# Reshaping a nanobody against a DUF2917 protein

The target, a DUF2917 domain-containing protein from Xanthomonadales (possibly one domain of it), had the sequence: MGLSDAPIASRAKGTISGWEPGTEFSLENGQVWKVLKGKLRLDSPRESPEIRVVPGIAGRWFLEVDPELPKARVYRID

The binder, a nanobody, began as: QVQLQESGGGLVQSGGSLRLSCAASRNIFILTWMGWYRQAPGNQRELVASITDRGSTKYVDSVKGRFTISRDIAENTVYLQMNSLNPEDTAVYYCKGNFINYDDWASYWGKGTQVTVSS

Folding the sequences together gives this model.
């Protein structure tokens, strides 16, 4: 019996060209997530992409713009 | 730390089949994505097939209809069934896995397995 959250799926607002610590992702579901760790520049901007926020261990969260690419460690700020 | 181990490579005649396996060590890590890449001499390593934790698959055009990626969640293993092989499929095949660990995410590569398709 586990107490784990499910992945949160939503479209991101606006354009994503990459991220770094401090980057904020505003989601269409009303949530706002801020990057704690991770940096990536995308080879092409993503317009309002479908993204996931995936739960990790011990209450950690990771934002996934593309399953193949690195994830950002994030936390909710809204 | 996750370790990835490929197996199933070898020499096969054109038109033949091989099944590659990539086993991940048992850990508390959460597997989110696995992919098979290949690299022929003189070429860049290219993604051949991938599968997500939700079962979604992708293939490079040159292998569509011939290769099938699948996973066995209980065994923490990903397979690449390769049918109708031709000499242009000759390469070292690598598996790659993306995992969420305790404090971060990480990507791991296997050491590779040779596939050689003779004419």
């Amino acid at each position: 019996m586990g107490l784990s959250d499910a992945p949160i799926a939503s479209r991101a607002k606006g354009t994503i060209s990459g991220w770094e610590p401090g980057t904020e992702f505003s989601l269409e579901n009303g949530q706002v997530w801020k990057v704690l760790k991770g940096k990536l520049r995308l080879d092409s901007p993503r317009e309002s992409p479908e993204i996931r926020v995936v739960p990790g261990i011990a209450g950690r969260w990771f934002l996934e713009v593309d399953p193949e690419l690195p994830k950002a460690r994030v936390y909710r700020i809204d | 730390q996750v370790q990835l181990q490929e197996s199933g490579g070898g020499l096969v005649q054109s038109g033949g089949s091989l099944r590659l396996s990539c086993a991940a060590s048992r850990n508390i890590f959460i597997l989110t994505w696995m992919g098979w890449y290949r690299q022929a001499p003189g070429n860049q390593r290219e993604l051949v097939a991938s599968i997500t934790d939700r079962g979604s698959t992708k293939y490079v055009d040159s292998v569509k209809g011939r290769f099938t990626i699948s996973r066995d969640i209980a065994e923490n293993t990903v397979y690449l069934q390769m049918n109708s092989l031709n000499p242009e499929d000759t390469a070292v095949y690598y598996c790659k896995g993306n995992f969420i660990n305790y404090d971060d995410w990480a990507s791991y590569w296997g050491k590779g397995t040779q596939v050689t398709v003779s004419s």

The site spanned strands and loops of the target. It included a hydrophobic patch (V54, I57, F62), basic side chains (K37, R52, R60, R73) and a loop carrying P67, E68, P70 and K71.

Numbering is sequential along each chain, not by an antibody scheme, and residues below are the binder's unless assigned to the target. All structures and binding changes were computed, not measured. Each mutant was compared with the baseline, the best design up to that point.

## CDR3 and the hydrophobic patch

The first mutant was T32Q/I100Q/Y102V. T32 had hydrogen-bonded to target K71, I100 had nestled against target V54, F62 and K71, and Y102 had rested on target I57. Bearing these substitutions, the binder was predicted to bind less strongly. No reliable pose emerged, but polar glutamine probably suited the hydrophobic patch poorly.

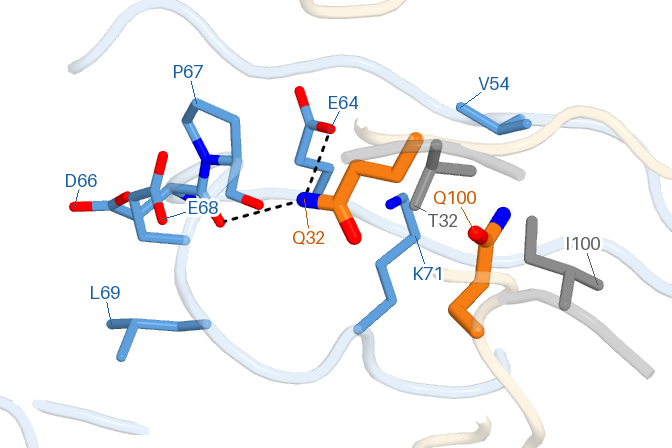
I100Q and T32Q near target V54, E64 and K71, with old side chains gray, new ones orange and target residues blue. The close-ups each come from a single predicted structure, whose polar contacts are dashed; the discussion ignores those that don't recur across predictions.

D53E/Y102D altered the salt-bridge partner of target R52 and the ring lying on target I57. The change seemed to hurt predicted binding. The new contacts were uncertain, though aspartate would be a poor cover for a nonpolar side chain.

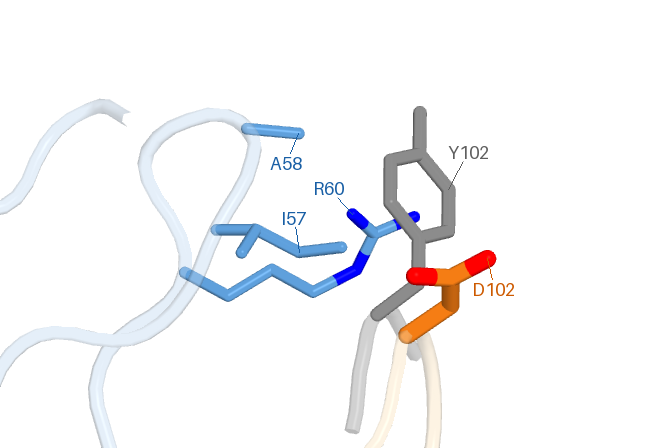
Y102D beside target I57, A58 and R60.

I28V/I100Y paired a position lacking steady contacts with the isoleucine on target V54 and F62. The computed verdict was that binding worsened. The binder could not be placed confidently; tyrosine may have been too bulky at position 100.

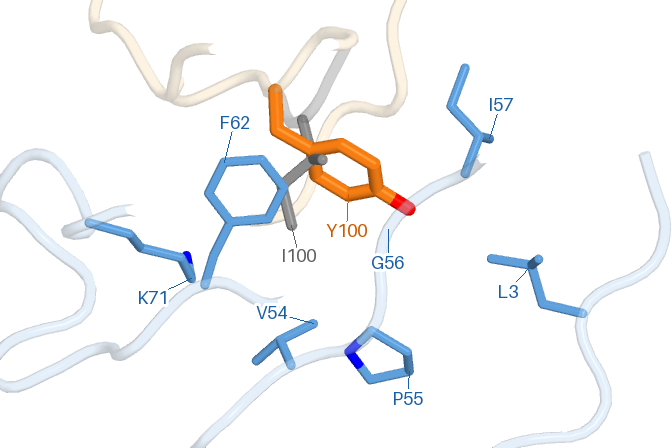
I100Y among target V54, F62 and K71.

I28Y/D103Q/W105R changed I28 again, along with D103, which paired with target R60, and W105, which lay against target P70 and K71. In this variant, the modelled interaction was weakened. No dependable structure resulted, but losing an acid and adding arginine plausibly clashed with this basic surface.

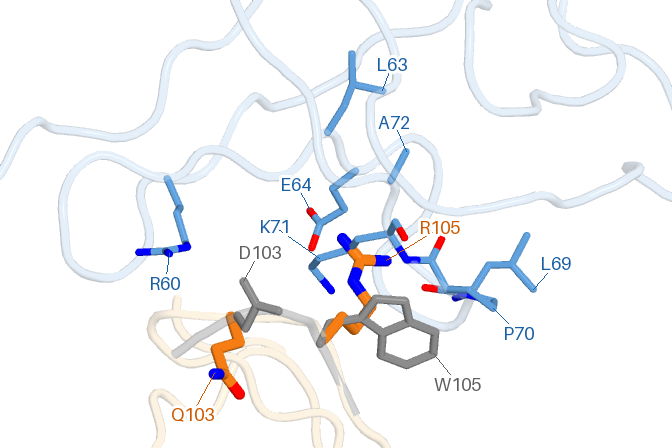
W105R and D103Q, laid onto the earlier pose, near target R60, P70 and K71.

I100L/D104L replaced the isoleucine on the patch and an aspartate salt-bridged to target K37. With these leucines, the binder was expected to bind less strongly. Its pose was unresolved, although the patch may have been sensitive to side-chain branching.

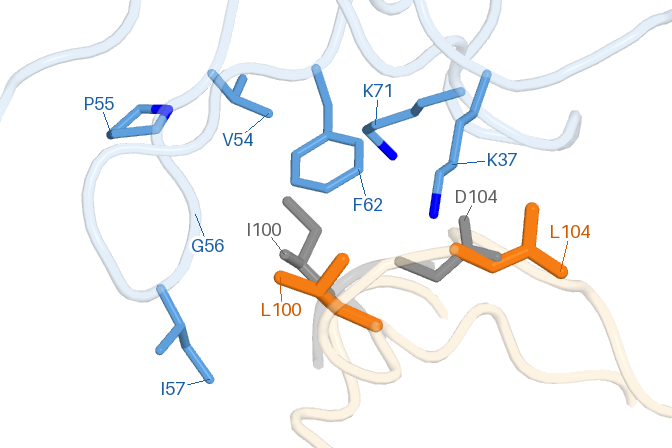
I100L and D104L with target K37, V54 and F62.

## CDR2 and the flanking contacts

In R54E/F99Y/D104N, the outgoing R54 had pressed against the like-charged target R52, F99 had lacked a steady partner, and D104 had paired with target K37. The change seemed to help in the model, and this mutant became the baseline. E54 formed a salt bridge with target R52, N104 gave up its bridge and only grazed target F62, and Y99 made no steady contact. W105 also gained packing on target L69. Turning repulsion into attraction was the likeliest benefit, though it was not isolated.

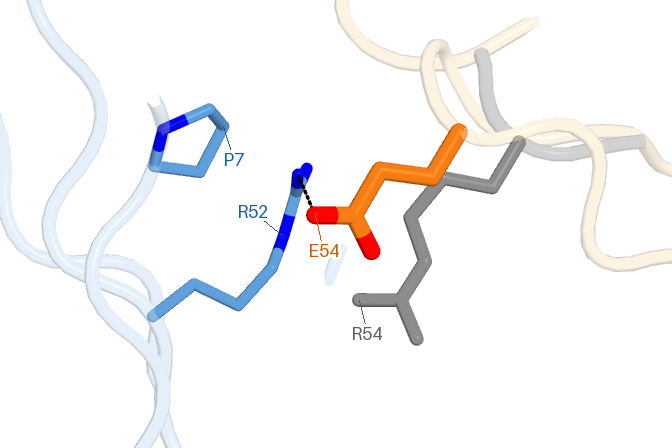
R54E beside target P7 and R52.

N101F/N104K altered two peripheral asparagines: both had brushed target F62, and N101 also target I57. By the computed verdict, binding worsened greatly. No trustworthy pose explained this, but lysine may have been repelled by the target's basic residues.

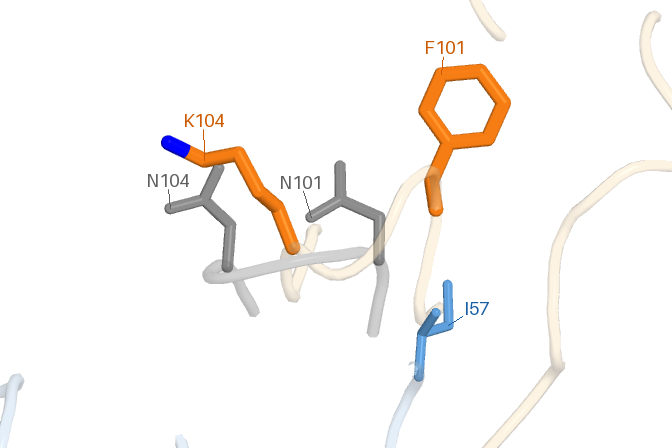
N104K and N101F, laid onto the earlier pose, with target I57.

Next came I28T/W33F/S56T. W33 had rested on target P67 and E68, I28 had skimmed target I57, and S56 had made no lasting contact. The predicted interaction was strengthened, and all three changes were carried forward. Each new residue behaved like its predecessor, while W105 lost its packing on target L69, so the contacts did not explain the gain.

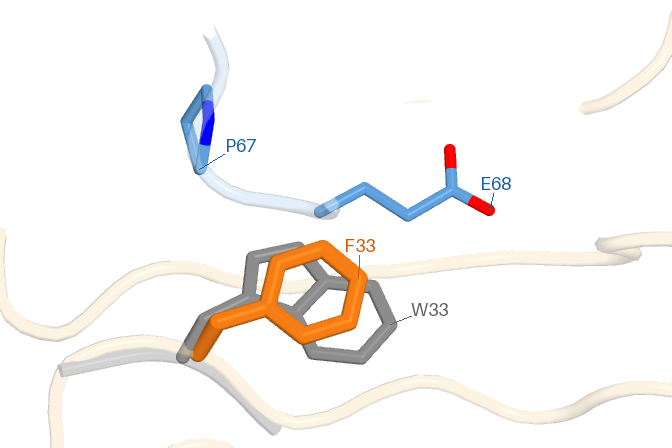
W33F against target P67 and E68.

T32Q/D53Y/I100Y replaced residues contacting target K71, R52 and the hydrophobic patch, respectively. So altered, the binder was predicted to bind far less strongly. Its placement was uncertain; a lost salt bridge and crowding at position 100 were plausible causes.

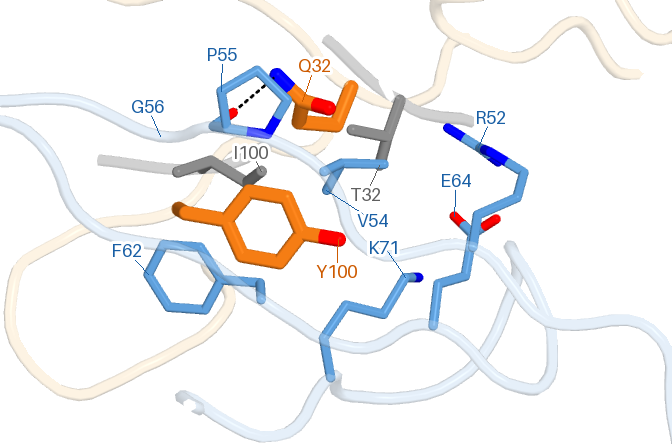
I100Y and T32Q near target V54, F62 and K71.

E54R/N101G/N104E exchanged the glutamate paired with target R52 and the two peripheral asparagines. The change seemed to hurt modelled binding. G101 and E104 remained marginal, whereas R54 again put positive charge beside target R52, suggesting renewed repulsion.

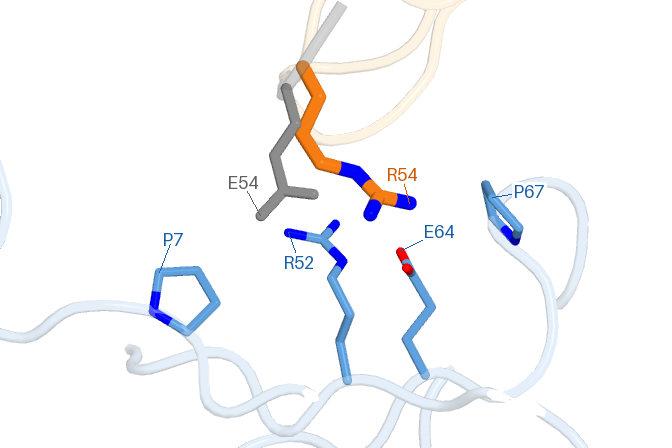
E54R near target R52, E64 and P67.

## The target loop and its neighbors

F33P/I100K/D103S removed the ring on target P67 and E68, the isoleucine on the patch and the acid facing target R60. The predicted verdict was much worse binding. No convincing complex formed, perhaps partly because burying lysine against hydrophobic residues is costly.

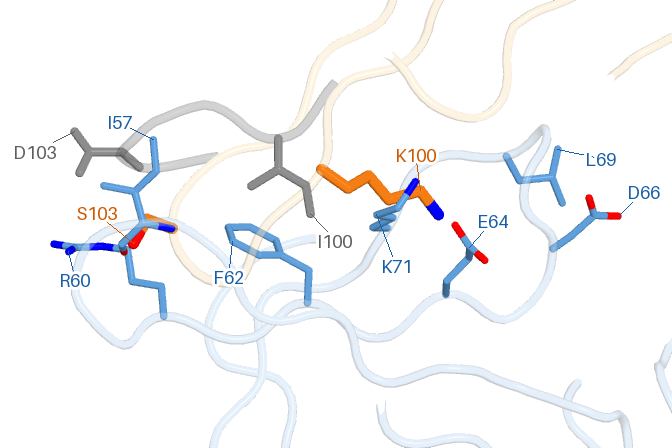
D103S and I100K, laid onto the earlier pose, near target R60, F62 and K71.

T32K/N98S/I100L changed both T32 and I100 beside target K71, plus N98, which hydrogen-bonded to the backbone of target P67 and E68. The computed interaction was greatly weakened. The binder adopted a different pose in which none of the new residues held a steady contact, suggesting that the originals had helped fix its orientation.

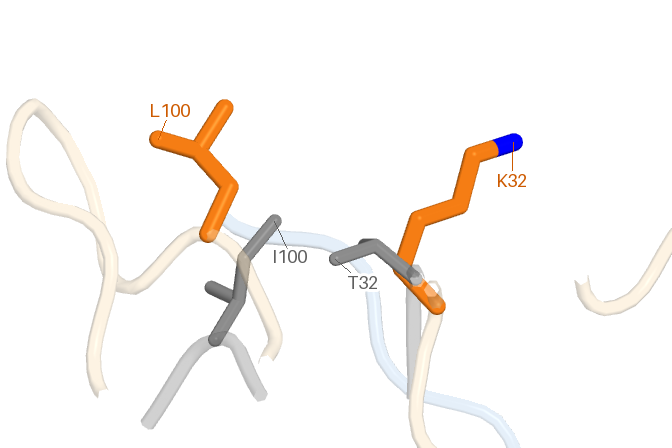
I100L and T32K, with the old binder laid onto the new pose.

In N101G/A106F, the asparagine had only grazed target I57 and the alanine had lacked a steady partner. Bearing this pair, the binder was predicted to bind far more strongly, and it became the baseline. G101 still only grazed target I57 and F106 found no steady partner, so contacts left the gain unexplained. An effect on CDR3 conformation was one possibility.

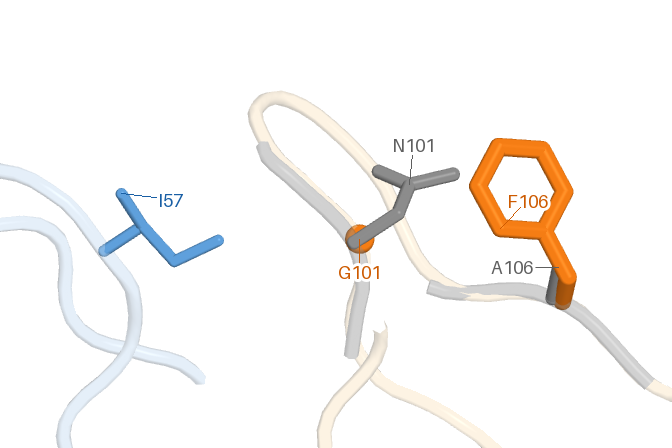
N101G and A106F with target I57.

## The target arginines and the surrounding rim

T52V/D103H/N104S involved T52, resting on target P67; D103, now salt-bridged to target R60 and R73; and N104, brushing target F62. The change seemed to hurt predicted binding badly. The pose was unreliable, but histidine would probably not replace the negative charge between the arginines.

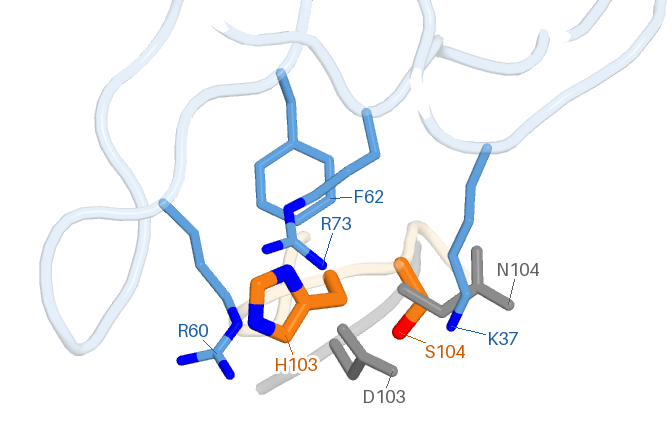
D103H and N104S, laid onto the earlier pose, near target R60, F62 and R73.

Before I30P/E54W, I30 had leaned on target G56 and E54 had paired with target R52. The computed verdict was sharply worsened binding. W54 lay against target R52 and P67 without a salt bridge, P30 held no steady contact, and N98 lost its hydrogen bond to target E68. The added packing apparently could not repay these losses.

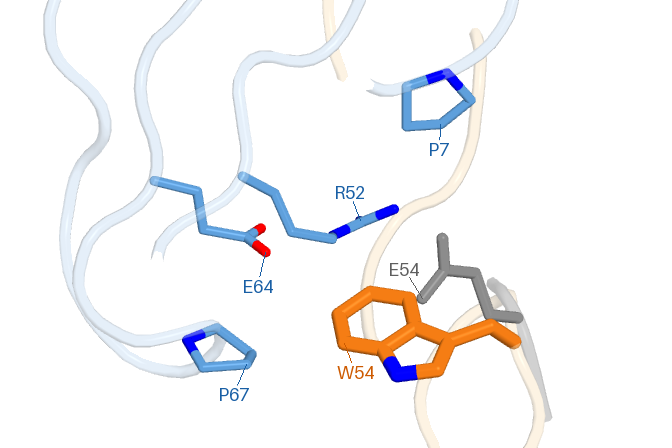
E54W beside target R52 and P67.

N104Q/W105F changed a glancing contact with target F62 and the large ring on target P70 and K71. In this variant, the predicted interaction was weakened. Both new residues kept the same partners, leaving the cause unclear, though the smaller ring may have covered less of the loop.

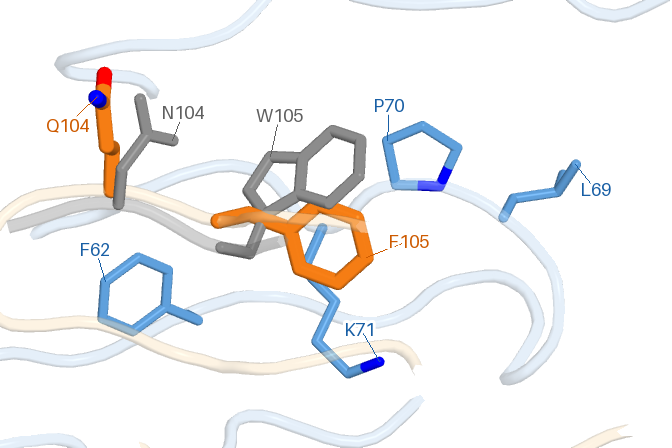
W105F and N104Q with target F62, P70 and K71.

E54D/N98Y/D103I altered the acids facing target R52, R60 and R73, and the asparagine holding the target loop's backbone. With these substitutions, the binder was expected to bind far less strongly. No clear pose emerged; isoleucine could not pair with arginine, and tyrosine may have crowded the loop.

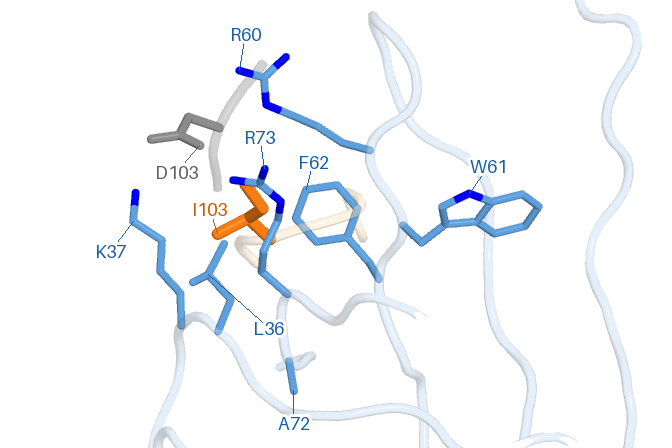
D103I, laid onto the earlier pose, near target R60, F62 and R73.

In I30R/Y102E/D103G, I30 had touched target G56, Y102 had lain on target I57 and hydrogen-bonded to target R60, and D103 had bridged target R60 and R73. The change seemed to hurt severely in the model. R30 reached target V54, P55 and the backbone of target D5, but E102 and G103 made only faint contacts, a loss that probably outweighed the additions.

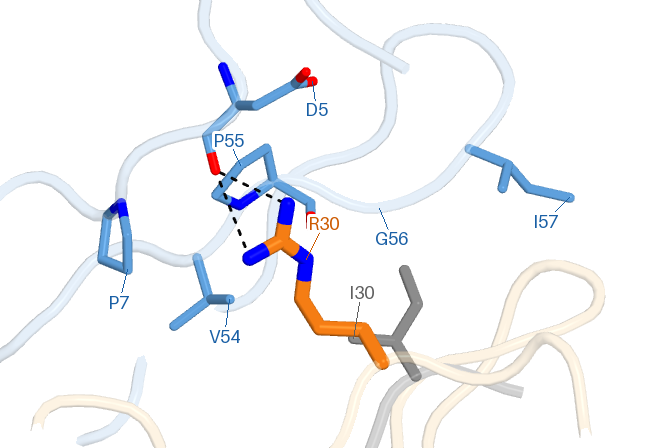
I30R near target D5, V54 and P55.

F33H/I100M/D103Q replaced the ring on target P67 and E68, the isoleucine on the patch and the acid between the target arginines. The verdict was much poorer predicted binding. The new contacts could not be trusted, but lost charge pairing and altered packing were likely contributors.

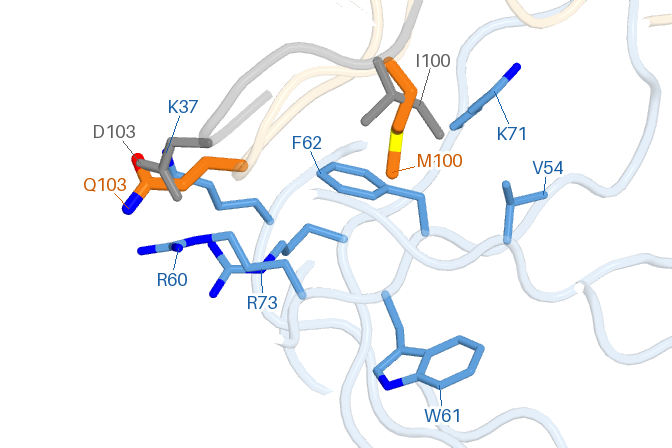
I100M and D103Q, laid onto the earlier pose, near target V54, R60, F62 and R73.

## The whole interface

The best design carried I28T/W33F/R54E/S56T/F99Y/N101G/D104N/A106F and read: QVQLQESGGGLVQSGGSLRLSCAASRNTFILTFMGWYRQAPGNQRELVASITDEGTTKYVDSVKGRFTISRDIAENTVYLQMNSLNPEDTAVYYCKGNYIGYDNWFSYWGKGTQVTVSS

It was predicted to bind far better than the starting nanobody, with moderate confidence in the modelled interface.

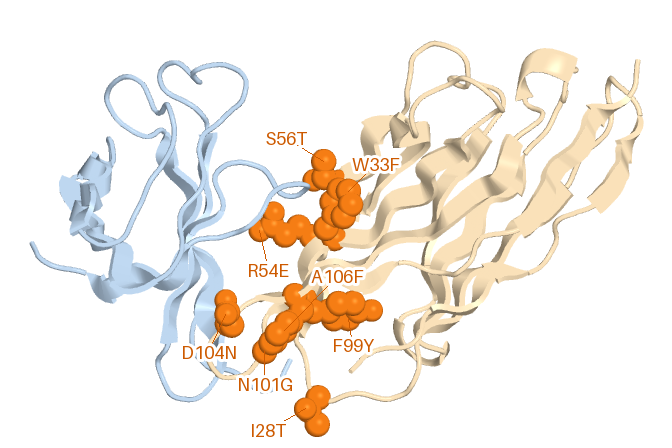
The final complex, with the target pale blue, the binder pale orange and side chains differing from the start as orange spheres.

The predictions favored acids opposite the target's arginines: D53 and E54 at target R52, and D103 at target R60 and R73. They favored isoleucine at 100 on the hydrophobic patch, tyrosine at 102 on target I57 and R60, and tryptophan at 105 on target P70 and K71. The target loop was also held by the F33 ring and by hydrogen bonds from T32, Y37, K96 and N98. G101 and F106 were favored together despite little direct contact.

Changes to avoid, by these predictions, included arginine or tryptophan at 54, loss of the acid at 103, and every replacement tried for I100, even leucine or methionine. Because each mutant combined changes, these preferences remained inferences about individual positions.